# Mutating a minibinder against dihydrodipicolinate reductase

The target is dihydrodipicolinate reductase from Actinomycetes.

Target sequence: MISTVVWGTGNVGRAAIRAVDAHPALELAAVVVHDPAKVGRDAGELAGLDRGLGVAATDDVEAVLAARPRAVVYAASGDIRPDEAMADVIRAIGAGAVVVTPSLYALYDKVGAPPELRDPVLAAVAAGGGSLFVSGVDPGWANDVLPLLVSGSAPPWT

Starting binder, a 73-residue minibinder: SDDDPNVVYVDASLITPDGEWYNLLLAVNLKTDEVRLVYSDDPDFTIDDLRKYDLPIFVFDPDGELRVFPLVN

Backbone model:
Amino acid sequence: MISTVVWGTGNVGRAAIRAVDAHPALELAAVVVHDPAKVGRDAGELAGLDRGLGVAATDDVEAVLAARPRAVVYAASGDIRPDEAMADVIRAIGAGAVVVTPSLYALYDKVGAPPELRDPVLAAVAAGGGSLFVSGVDPGWANDVLPLLVSGSAPPWT
Amino acid sequence: SDDDPNVVYVDASLITPDGEWYNLLLAVNLKTDEVRLVYSDDPDFTIDDLRKYDLPIFVFDPDGELRVFPLVN
Repeated sequence: MISTVVWGTGNVGRAAIRAVDAHPALELAAVVVHDPAKVGRDAGELAGLDRGLGVAATDDVEAVLAARPRAVVYAASGDIRPDEAMADVIRAIGAGAVVVTPSLYALYDKVGAPPELRDPVLAAVAAGGGSLFVSGVDPGWANDVLPLLVSGSAPPWT
Repeated sequence: SDDDPNVVYVDASLITPDGEWYNLLLAVNLKTDEVRLVYSDDPDFTIDDLRKYDLPIFVFDPDGELRVFPLVN
């Protein structure tokens, strides 16, 4: 079982809670919130399930990361300032977690990534042994992928 | 499209614990849970190199639901 934290309870975070709960290889270890009204509420209630999951949302980031979760699904970037979201991600990487996020596209392209964002992330990796995986879903993938396939033929499109 | 309707493509940027940085394209089969590495900007990087990180992969299925797949094995 992969110990998994969901950080953030907007639309993406709630979907992540449901997906983690539904997957037999994942264990929902914690849910991090910054909204005081959500602290103490069950993750199942927050995610719109008709049952509790037995995991209460918390704002105690230090305690969550001290447990050394294997994975952190970071889904709070739309809720806070970009610099605060970067600090959260850097903190989780520094705790040794694999951080997975569908946002932070400034770090998507390694050639175009600003050094003021890139360098602190690489430093956190070096210090804590964590990782960062920035991913998107691309239903129209050829338009987003073709720059990455600079030497190859374009795949077929419909 | 000639593509399998169960396959979703995922653009990814990965910074590894060794400080290496990869741009990747993954194909995720929503029916079989199989994941392929379609492209890496480093030709020596393989799907087995990726699997050691136990990454959860975010995928929107055809119904618009977000699904998370652990990349194991």

Every structure, contact and change in binding described here was computed by prediction models, and none was measured in a laboratory.

## Trial 1: F60->Y and E65->K

The first trial changed two residues near the end of the binder. F60, on strand 4, lay against the target's V137, and E65, on strand 5, formed a salt bridge with the target's R18. The pair of mutations is predicted to strengthen binding by a large margin, so both were carried into the template.

The new side chains do little visible work: Y60 only grazes the target's V12, and K65 has no lasting partner. Elsewhere, binder I15 gained V125, P17 moved from S131 to G129, and the backbone of K52 hydrogen-bonded to R70. Losing a salt bridge would not normally help, so the local contacts leave the gain unexplained, and the two mutations cannot be separated.

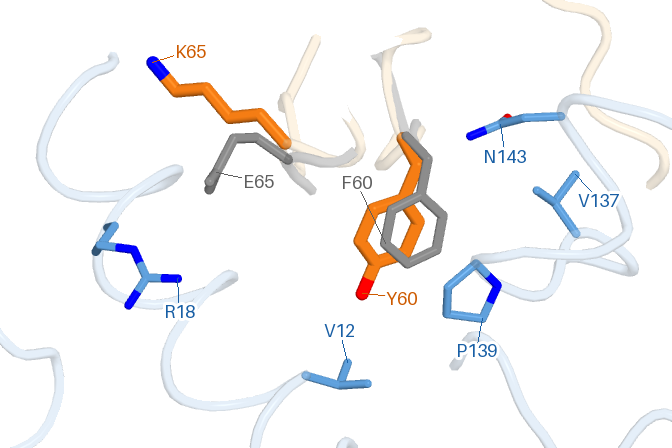
Close-up of F60->Y and E65->K, with the old side chains in gray, the new ones in orange and the target's V12, R18, V137, P139 and N143 in blue. These views use one predicted model apiece and draw its polar contacts as dashes; the discussion ignores those that don't recur across predictions.

## Trial 2: V38->H and F58->Y

V38, on strand 3, had no lasting contact with the target. F58, on strand 4, was buried against the target's A16, A19 and V73. Together, the mutations are predicted to weaken binding greatly, and the template stayed as it was.

H38 remained without a partner, while Y58 left its three neighbors for L148 as the whole pose shifted. Binder I15 lost V125, and K52 lost its bond to R70. A likely reason is that tyrosine's polar hydroxyl is a poor match for a site lined by alanine and valine.

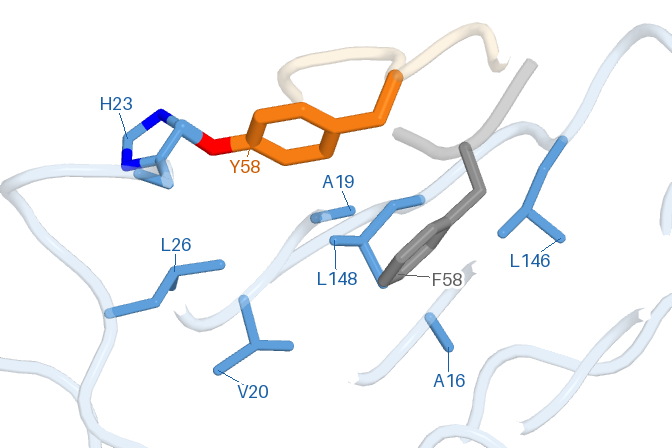
Close-up of F58->Y, with the target's A16, A19, V20, H23, L26, L146 and L148.

## Trial 3: L25->F and I57->V

Here both mutations swapped one nonpolar side chain for another. L25, on strand 2, touched the target's V150, and I57, on strand 4, sat against the target's F133. The combination is computed to be highly unfavorable, and neither mutation was kept.

F25 found no steady partner. V57 still met F133, but with a smaller side chain that probably fills the space less well. The damage also reached residues that had not been changed: I15 lost V125, F58 lost A16 and V68 lost H23. Which mutation did more harm is unclear.

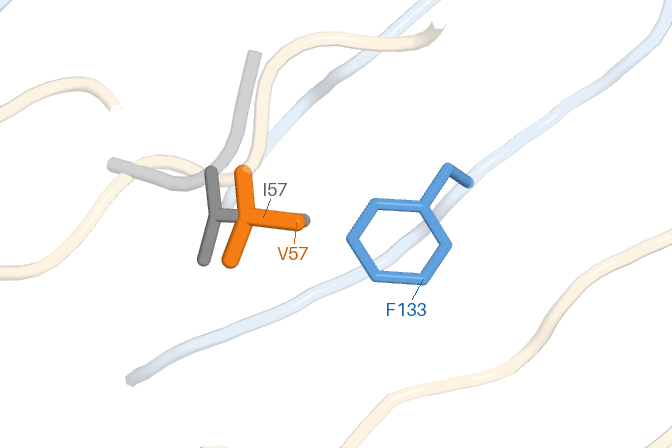
Close-up of I57->V, with the target's F133.

## Trial 4: A12->Y and I15->Q

Both residues are on strand 1. A12 lay against the target's F133. I15 reached V125 and L132, and its backbone paired with that of L132. Replacing them is predicted to weaken binding by a large margin, so the template was unchanged.

The model could not settle on a reliable placement for either new residue, which leaves no contacts to interpret. Chemistry offers two suspects: tyrosine is far bulkier than alanine, and glutamine brings a polar group to a spot where isoleucine had nonpolar neighbors.

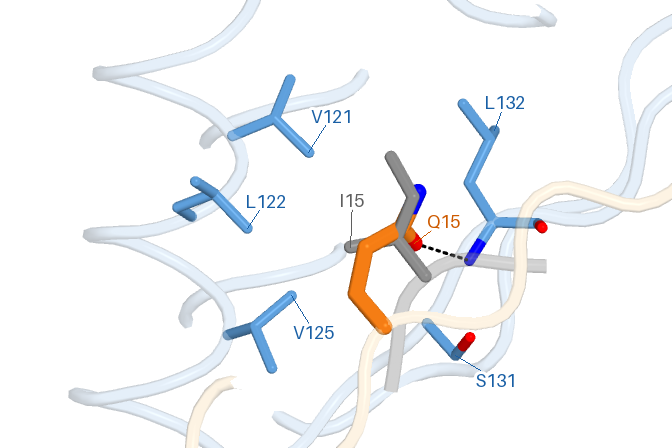
Close-up of I15->Q, with the target's V121, L122, V125, S131 and L132.

## Trial 5: Y9->I and D11->Y

At the start of strand 1, Y9 made only light contact with the target's V137. D11 sat beside Y108 and L146, and its backbone paired with that of G136. This double change is computed to be strongly unfavorable, and it was dropped.

At first sight the new contacts look good: I9 reached L146, and Y11 touched Y108, W141 and L149. Yet the backbone pairing with G136 was gone, as were I15's contact with V125 and K52's bond to R70. The extra nonpolar contact evidently did not make up for these losses, perhaps because tyrosine is so much larger than aspartate.

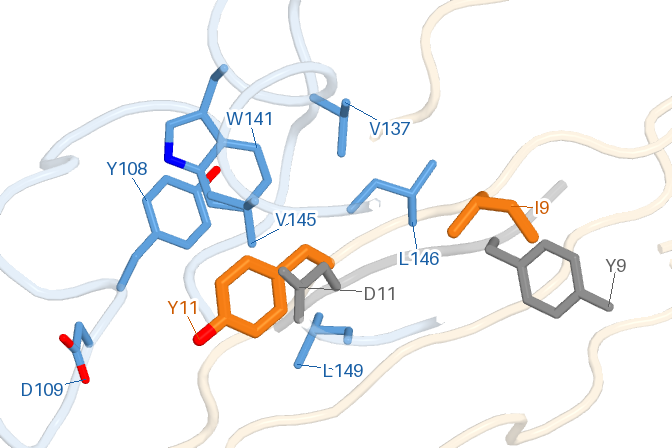
Close-up of D11->Y and Y9->I, with the target's Y108, D109, V137, W141, V145, L146 and L149.

## Trial 6: F58->M and Y60->R

Position 58 was changed again, this time to a nonpolar residue without a ring. F58 still lay against the target's A16, A19 and V73, and Y60 still brushed V12. The pair is predicted to weaken binding greatly, and the template kept F58 and Y60.

M58 held on to V73 and added V100 and P102, but gave up both alanines. R60 settled on P139. Binder V68 lost H23 and L26, and K52 lost R70. Methionine is nonpolar too, so polarity cannot be the objection to it; the missing aromatic ring may be, although R60 could share the blame.

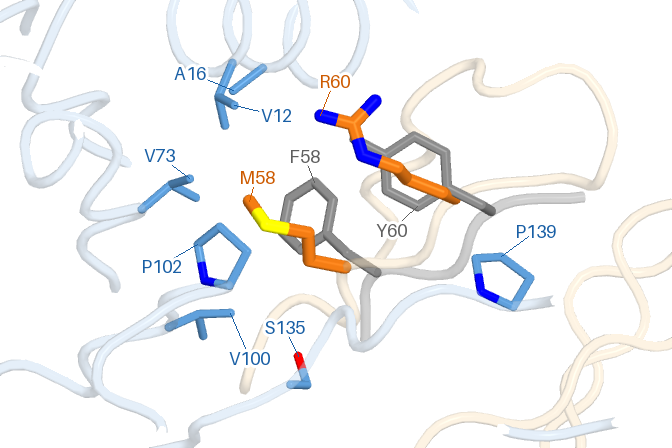
Close-up of F58->M and Y60->R, with the target's V12, A16, V73, V100, P102, S135 and P139.

## Trial 7: V8->F and S13->R

V8, on strand 1, had no steady contact. S13, on the same strand, did several jobs: its side chain hydrogen-bonded to the backbone of the target's L107, it rested against Y108, and its backbone paired with that of V134. The two mutations are computed to be very unfavorable, and neither was carried forward.

F8 gained nothing. R13 kept the pairing with V134 and hydrogen-bonded to the backbone of Y108, so the local contacts survived, but the pose shifted. W21 lost its backbone hydrogen bond to K110, and I15 lost V125. Arginine's size and charge may be too much for a place that serine filled neatly.

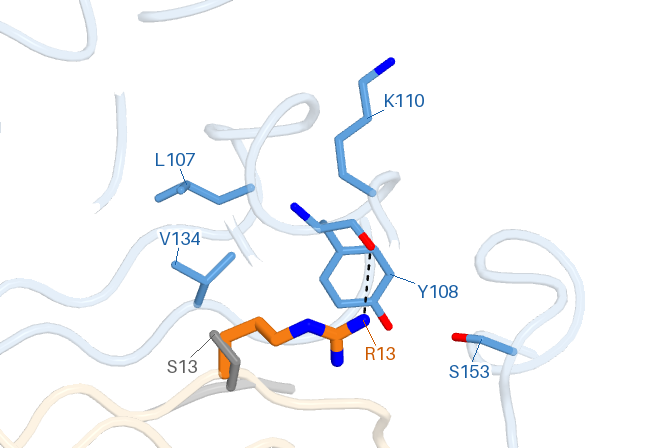
Close-up of S13->R, with the target's L107, Y108, K110, V134 and S153.

## Trial 8: A12->G and D63->N

A12 was in contact with the target's F133, as before. D63, in a loop, touched nothing on the target. Trading them for glycine and asparagine is predicted to strengthen binding, by a clear step though a smaller one than in the first trial. Both mutations entered the template.

G12 lies lightly against Y108, F133, V134 and S135, N63 has no steady contact, and L55 lost V98. Nothing here plainly accounts for the gain. Glycine's small size may ease the fit of strand 1, but D63->N came with it and could have contributed.

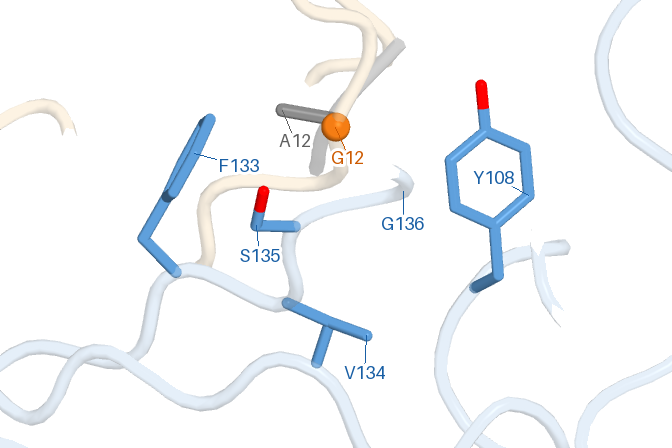
Close-up of A12->G, with the target's Y108, F133, V134, S135 and G136.

## Trial 9: G12->A and F58->Y

This trial restored alanine at position 12, where glycine had only light contacts, and put tyrosine at position 58 a second time. F58 now touched V20 as well as A16, A19 and V73. The result is computed to be far less favorable than the template, which kept G12 and F58.

A12 returned to F133, while Y58 kept V73, gained V100 and lost A16, A19 and V20. The pose shifted, and D11 lost its pairing with G136. Tyrosine at 58 has now done badly with two different partners, which points toward its hydroxyl, though neither trial tested it alone.

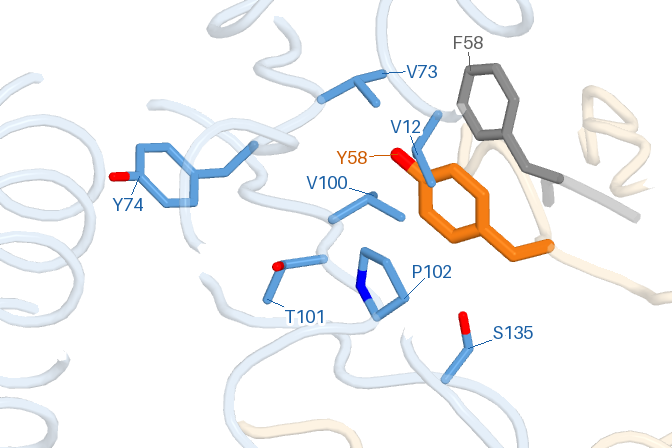
Close-up of F58->Y, with the target's V12, V73, Y74, V100, T101, P102 and S135.

## Trial 10: P17->Q and V68->Q

Two nonpolar residues became glutamine. P17, in the loop after strand 1, touched the target's G129, and V68, on strand 5, nestled among A19, H23 and L26. The swap is predicted to weaken binding by a wide margin, and it was not adopted.

The side chain of Q17 hydrogen-bonded to the backbone of G129, a sensible new contact. Q68, however, kept only a faint touch on H23. The pose moved, and Y53 lost its backbone hydrogen bond to R70. Putting a polar side chain beside A19 and L26 is a plausible cost, though Q17 may also have played a part.

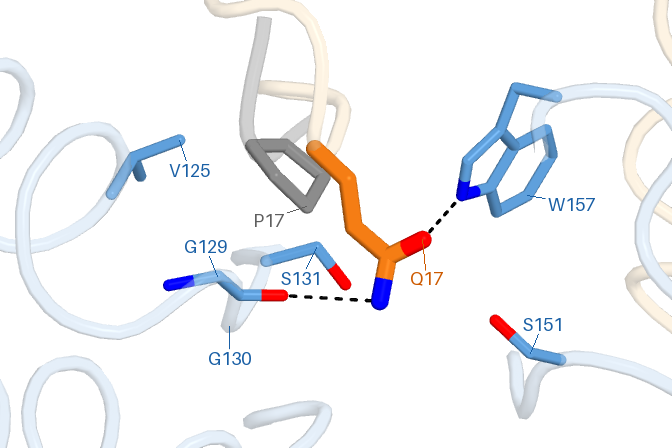
Close-up of P17->Q, with the target's V125, G129, G130, S131, S151 and W157.

## Trial 11: G19->F and F58->Q

G19, on strand 2, lay lightly near the target's L122 and V125, while F58 held its place among A16, A19, V20 and V73. Changing both is computed to be highly unfavorable, and the template did not change.

F19 made no lasting contact, and Q58 kept none of the old neighbors, touching only V100. The pose shifted, I15 lost V125, and V68 lost H23. Glutamine is polar and has no ring, so it probably suits this nonpolar site poorly; the large new side chain at 19 may have added to the trouble.

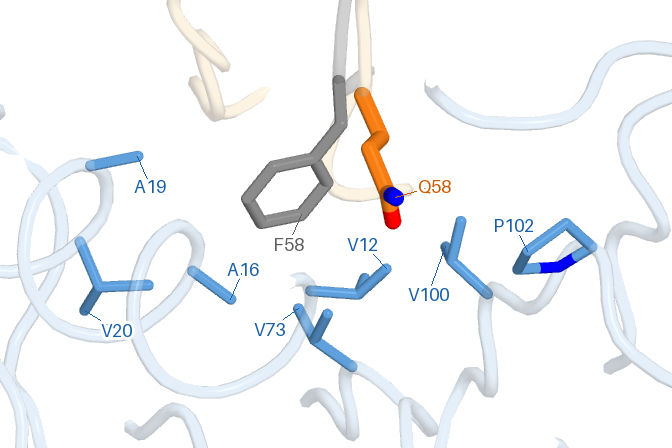
Close-up of F58->Q, with the target's V12, A16, A19, V20, V73, V100 and P102.

## Trial 12: Y53->F and I57->H

Y53, on helix 1, made a hydrogen bond to the target's R70 through its backbone. I57 was still against F133. With both replaced, binding is predicted to be much weaker, and the old residues stayed.

F53 only skimmed R70 and S131, and H57 had no steady contact at all. The pose shifted, costing S13 its bond to the backbone of Y108 and D54 its contact with R70. Histidine is more polar than isoleucine, which may explain the loss of F133. The bond lost at 53 came from the backbone, so the missing hydroxyl does not directly explain it.

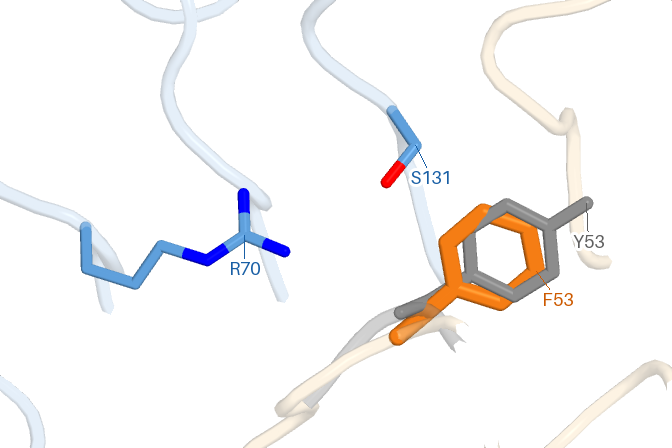
Close-up of Y53->F, with the target's R70 and S131.

## Trial 13: L14->E and V38->L

L14, on strand 1, pressed against the target's F133, and V38 still had no partner. The two mutations are computed to be strongly unfavorable, and both were discarded.

E14 made only slight contact with S131, L132 and F133, and L38 made none. As the pose shifted, S13 left Y108 and I15 left V125. A negative charge is a poor substitute for leucine beside a phenylalanine, which makes E14 the likelier culprit.

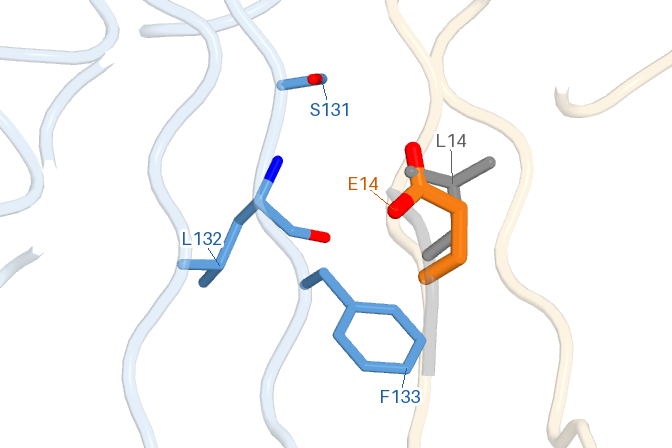
Close-up of L14->E, with the target's S131, L132 and F133.

## Trial 14: T16->I and K52->E

Both old residues were minor contributors. T16, at the end of strand 1, grazed the target's V125, G130 and S131, and K52, on helix 1, grazed R70. Even so, replacing them is predicted to weaken binding greatly, and the template was retained.

I16 still brushed V125 and S131, and E52 still brushed R70. Farther away, N23 exchanged the backbone of Y108 for D109, D54 lost R70, and F58 lost V20. A negative charge near R70 might have been expected to help, so simple charge matching does not explain this result, and neither do the contacts.

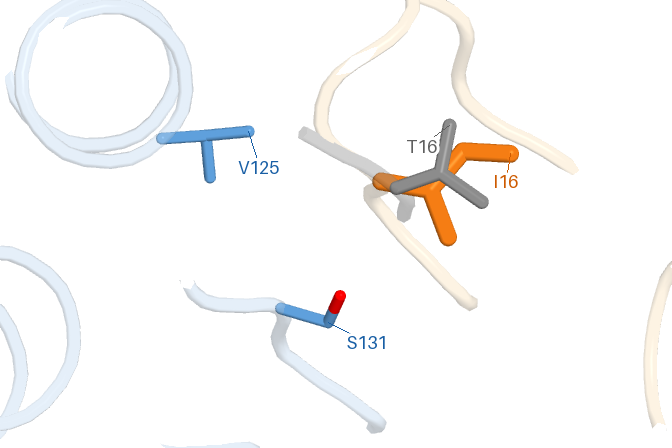
Close-up of T16->I, with the target's V125 and S131.

## Trial 15: Y60->D and L66->F

In the current template, Y60 rested on the target's P139, and L66, on strand 5, lay against A15 and A16. This pair of changes is computed to be very unfavorable, leaving Y60 and L66 in place.

D60 kept P139 but also met D138, and two negative charges so close together would tend to repel. F66 exchanged A16 for V12. S13 lost its bond to the backbone of Y108, and I15 lost V125. The repulsion is a reasonable suspect, but the bulkier ring at 66 cannot be ruled out.

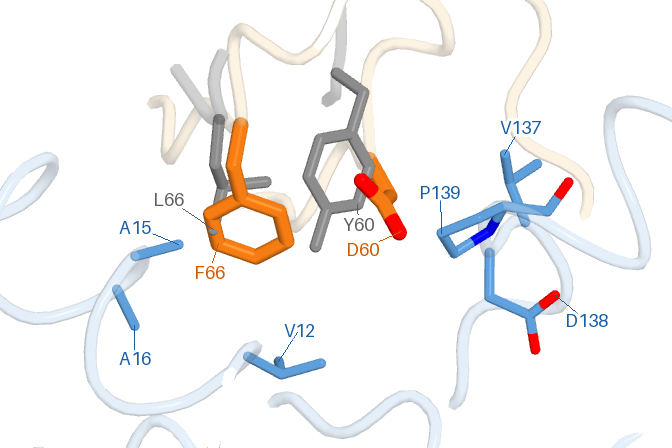
Close-up of L66->F and Y60->D, with the target's V12, A15, A16, V137, D138 and P139.

## Trial 16: L14->N and P70->R

L14 was tested again, now with a polar but uncharged replacement; it still sat against the target's F133. P70, on strand 5, touched H23 and L26. The double mutation is predicted to weaken binding by a large margin, and it was rejected.

Neither new side chain could be placed with any confidence, so there are no contacts to read. Both mutations put polar groups where nonpolar ones had been, which probably suits neither spot.

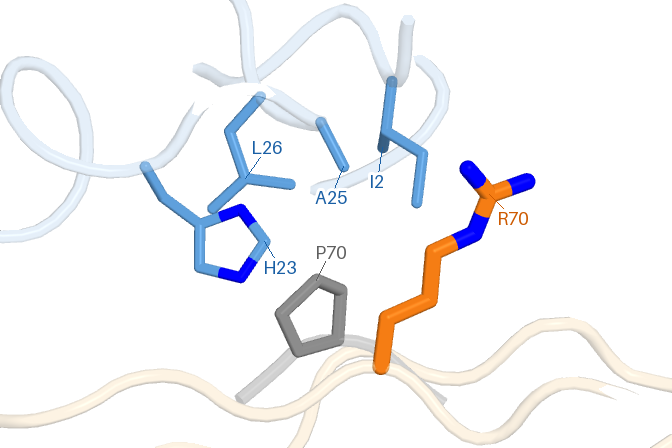
Close-up of P70->R, with the target's I2, H23, A25 and L26.

## The final design

The best design is the template from trial 8, carrying F60->Y, E65->K, A12->G and D63->N. It is predicted to bind far more strongly than the starting binder.

Final binder: SDDDPNVVYVDGSLITPDGEWYNLLLAVNLKTDEVRLVYSDDPDFTIDDLRKYDLPIFVYDPNGKLRVFPLVN

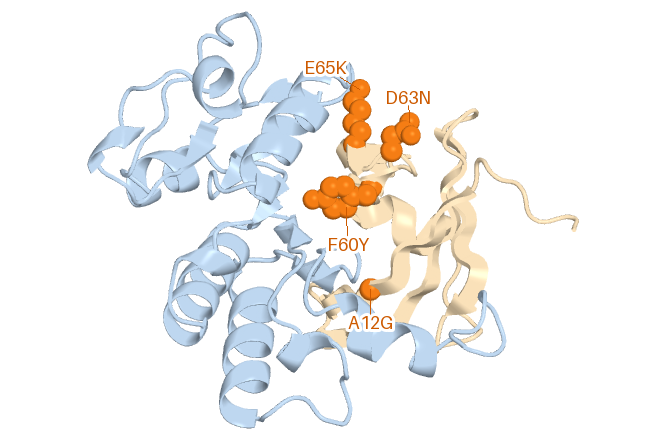
The whole final complex, with the target in pale blue, the binder in pale orange and the side chains that differ from the start shown as orange spheres.

## What this target wants from a binder

The predictions favor a nonpolar core on strands 4 and 5. Position 58 is the best tested: phenylalanine, among A16, A19, V20 and V73, was preferred to tyrosine, methionine and glutamine, which suggests a ring without a polar group. V68 and P70 extend this surface over A19, H23 and L26, and their polar replacements fared badly.

Strand 1 needs alternating character. L14 and I15 should stay nonpolar, facing F133 and the V125 and L132 pair. Between and around them, small or compact residues seem best: glycine at 12, serine at 13 and aspartate at 11. I57 also supports F133, and neither valine nor histidine replaced it well.

At the edge, tyrosine at 60 and lysine at 65 came with a large predicted gain, while arginine or aspartate at 60 came with losses. The binder's D41 and D54 form salt bridges with K110 and R70; no mutation tested them, but keeping them is sensible.

What to avoid is polar or charged side chains in the nonpolar patches, and bulk on strand 1. Almost all these lessons rest on paired mutations, so each is a lead to test singly rather than a settled rule.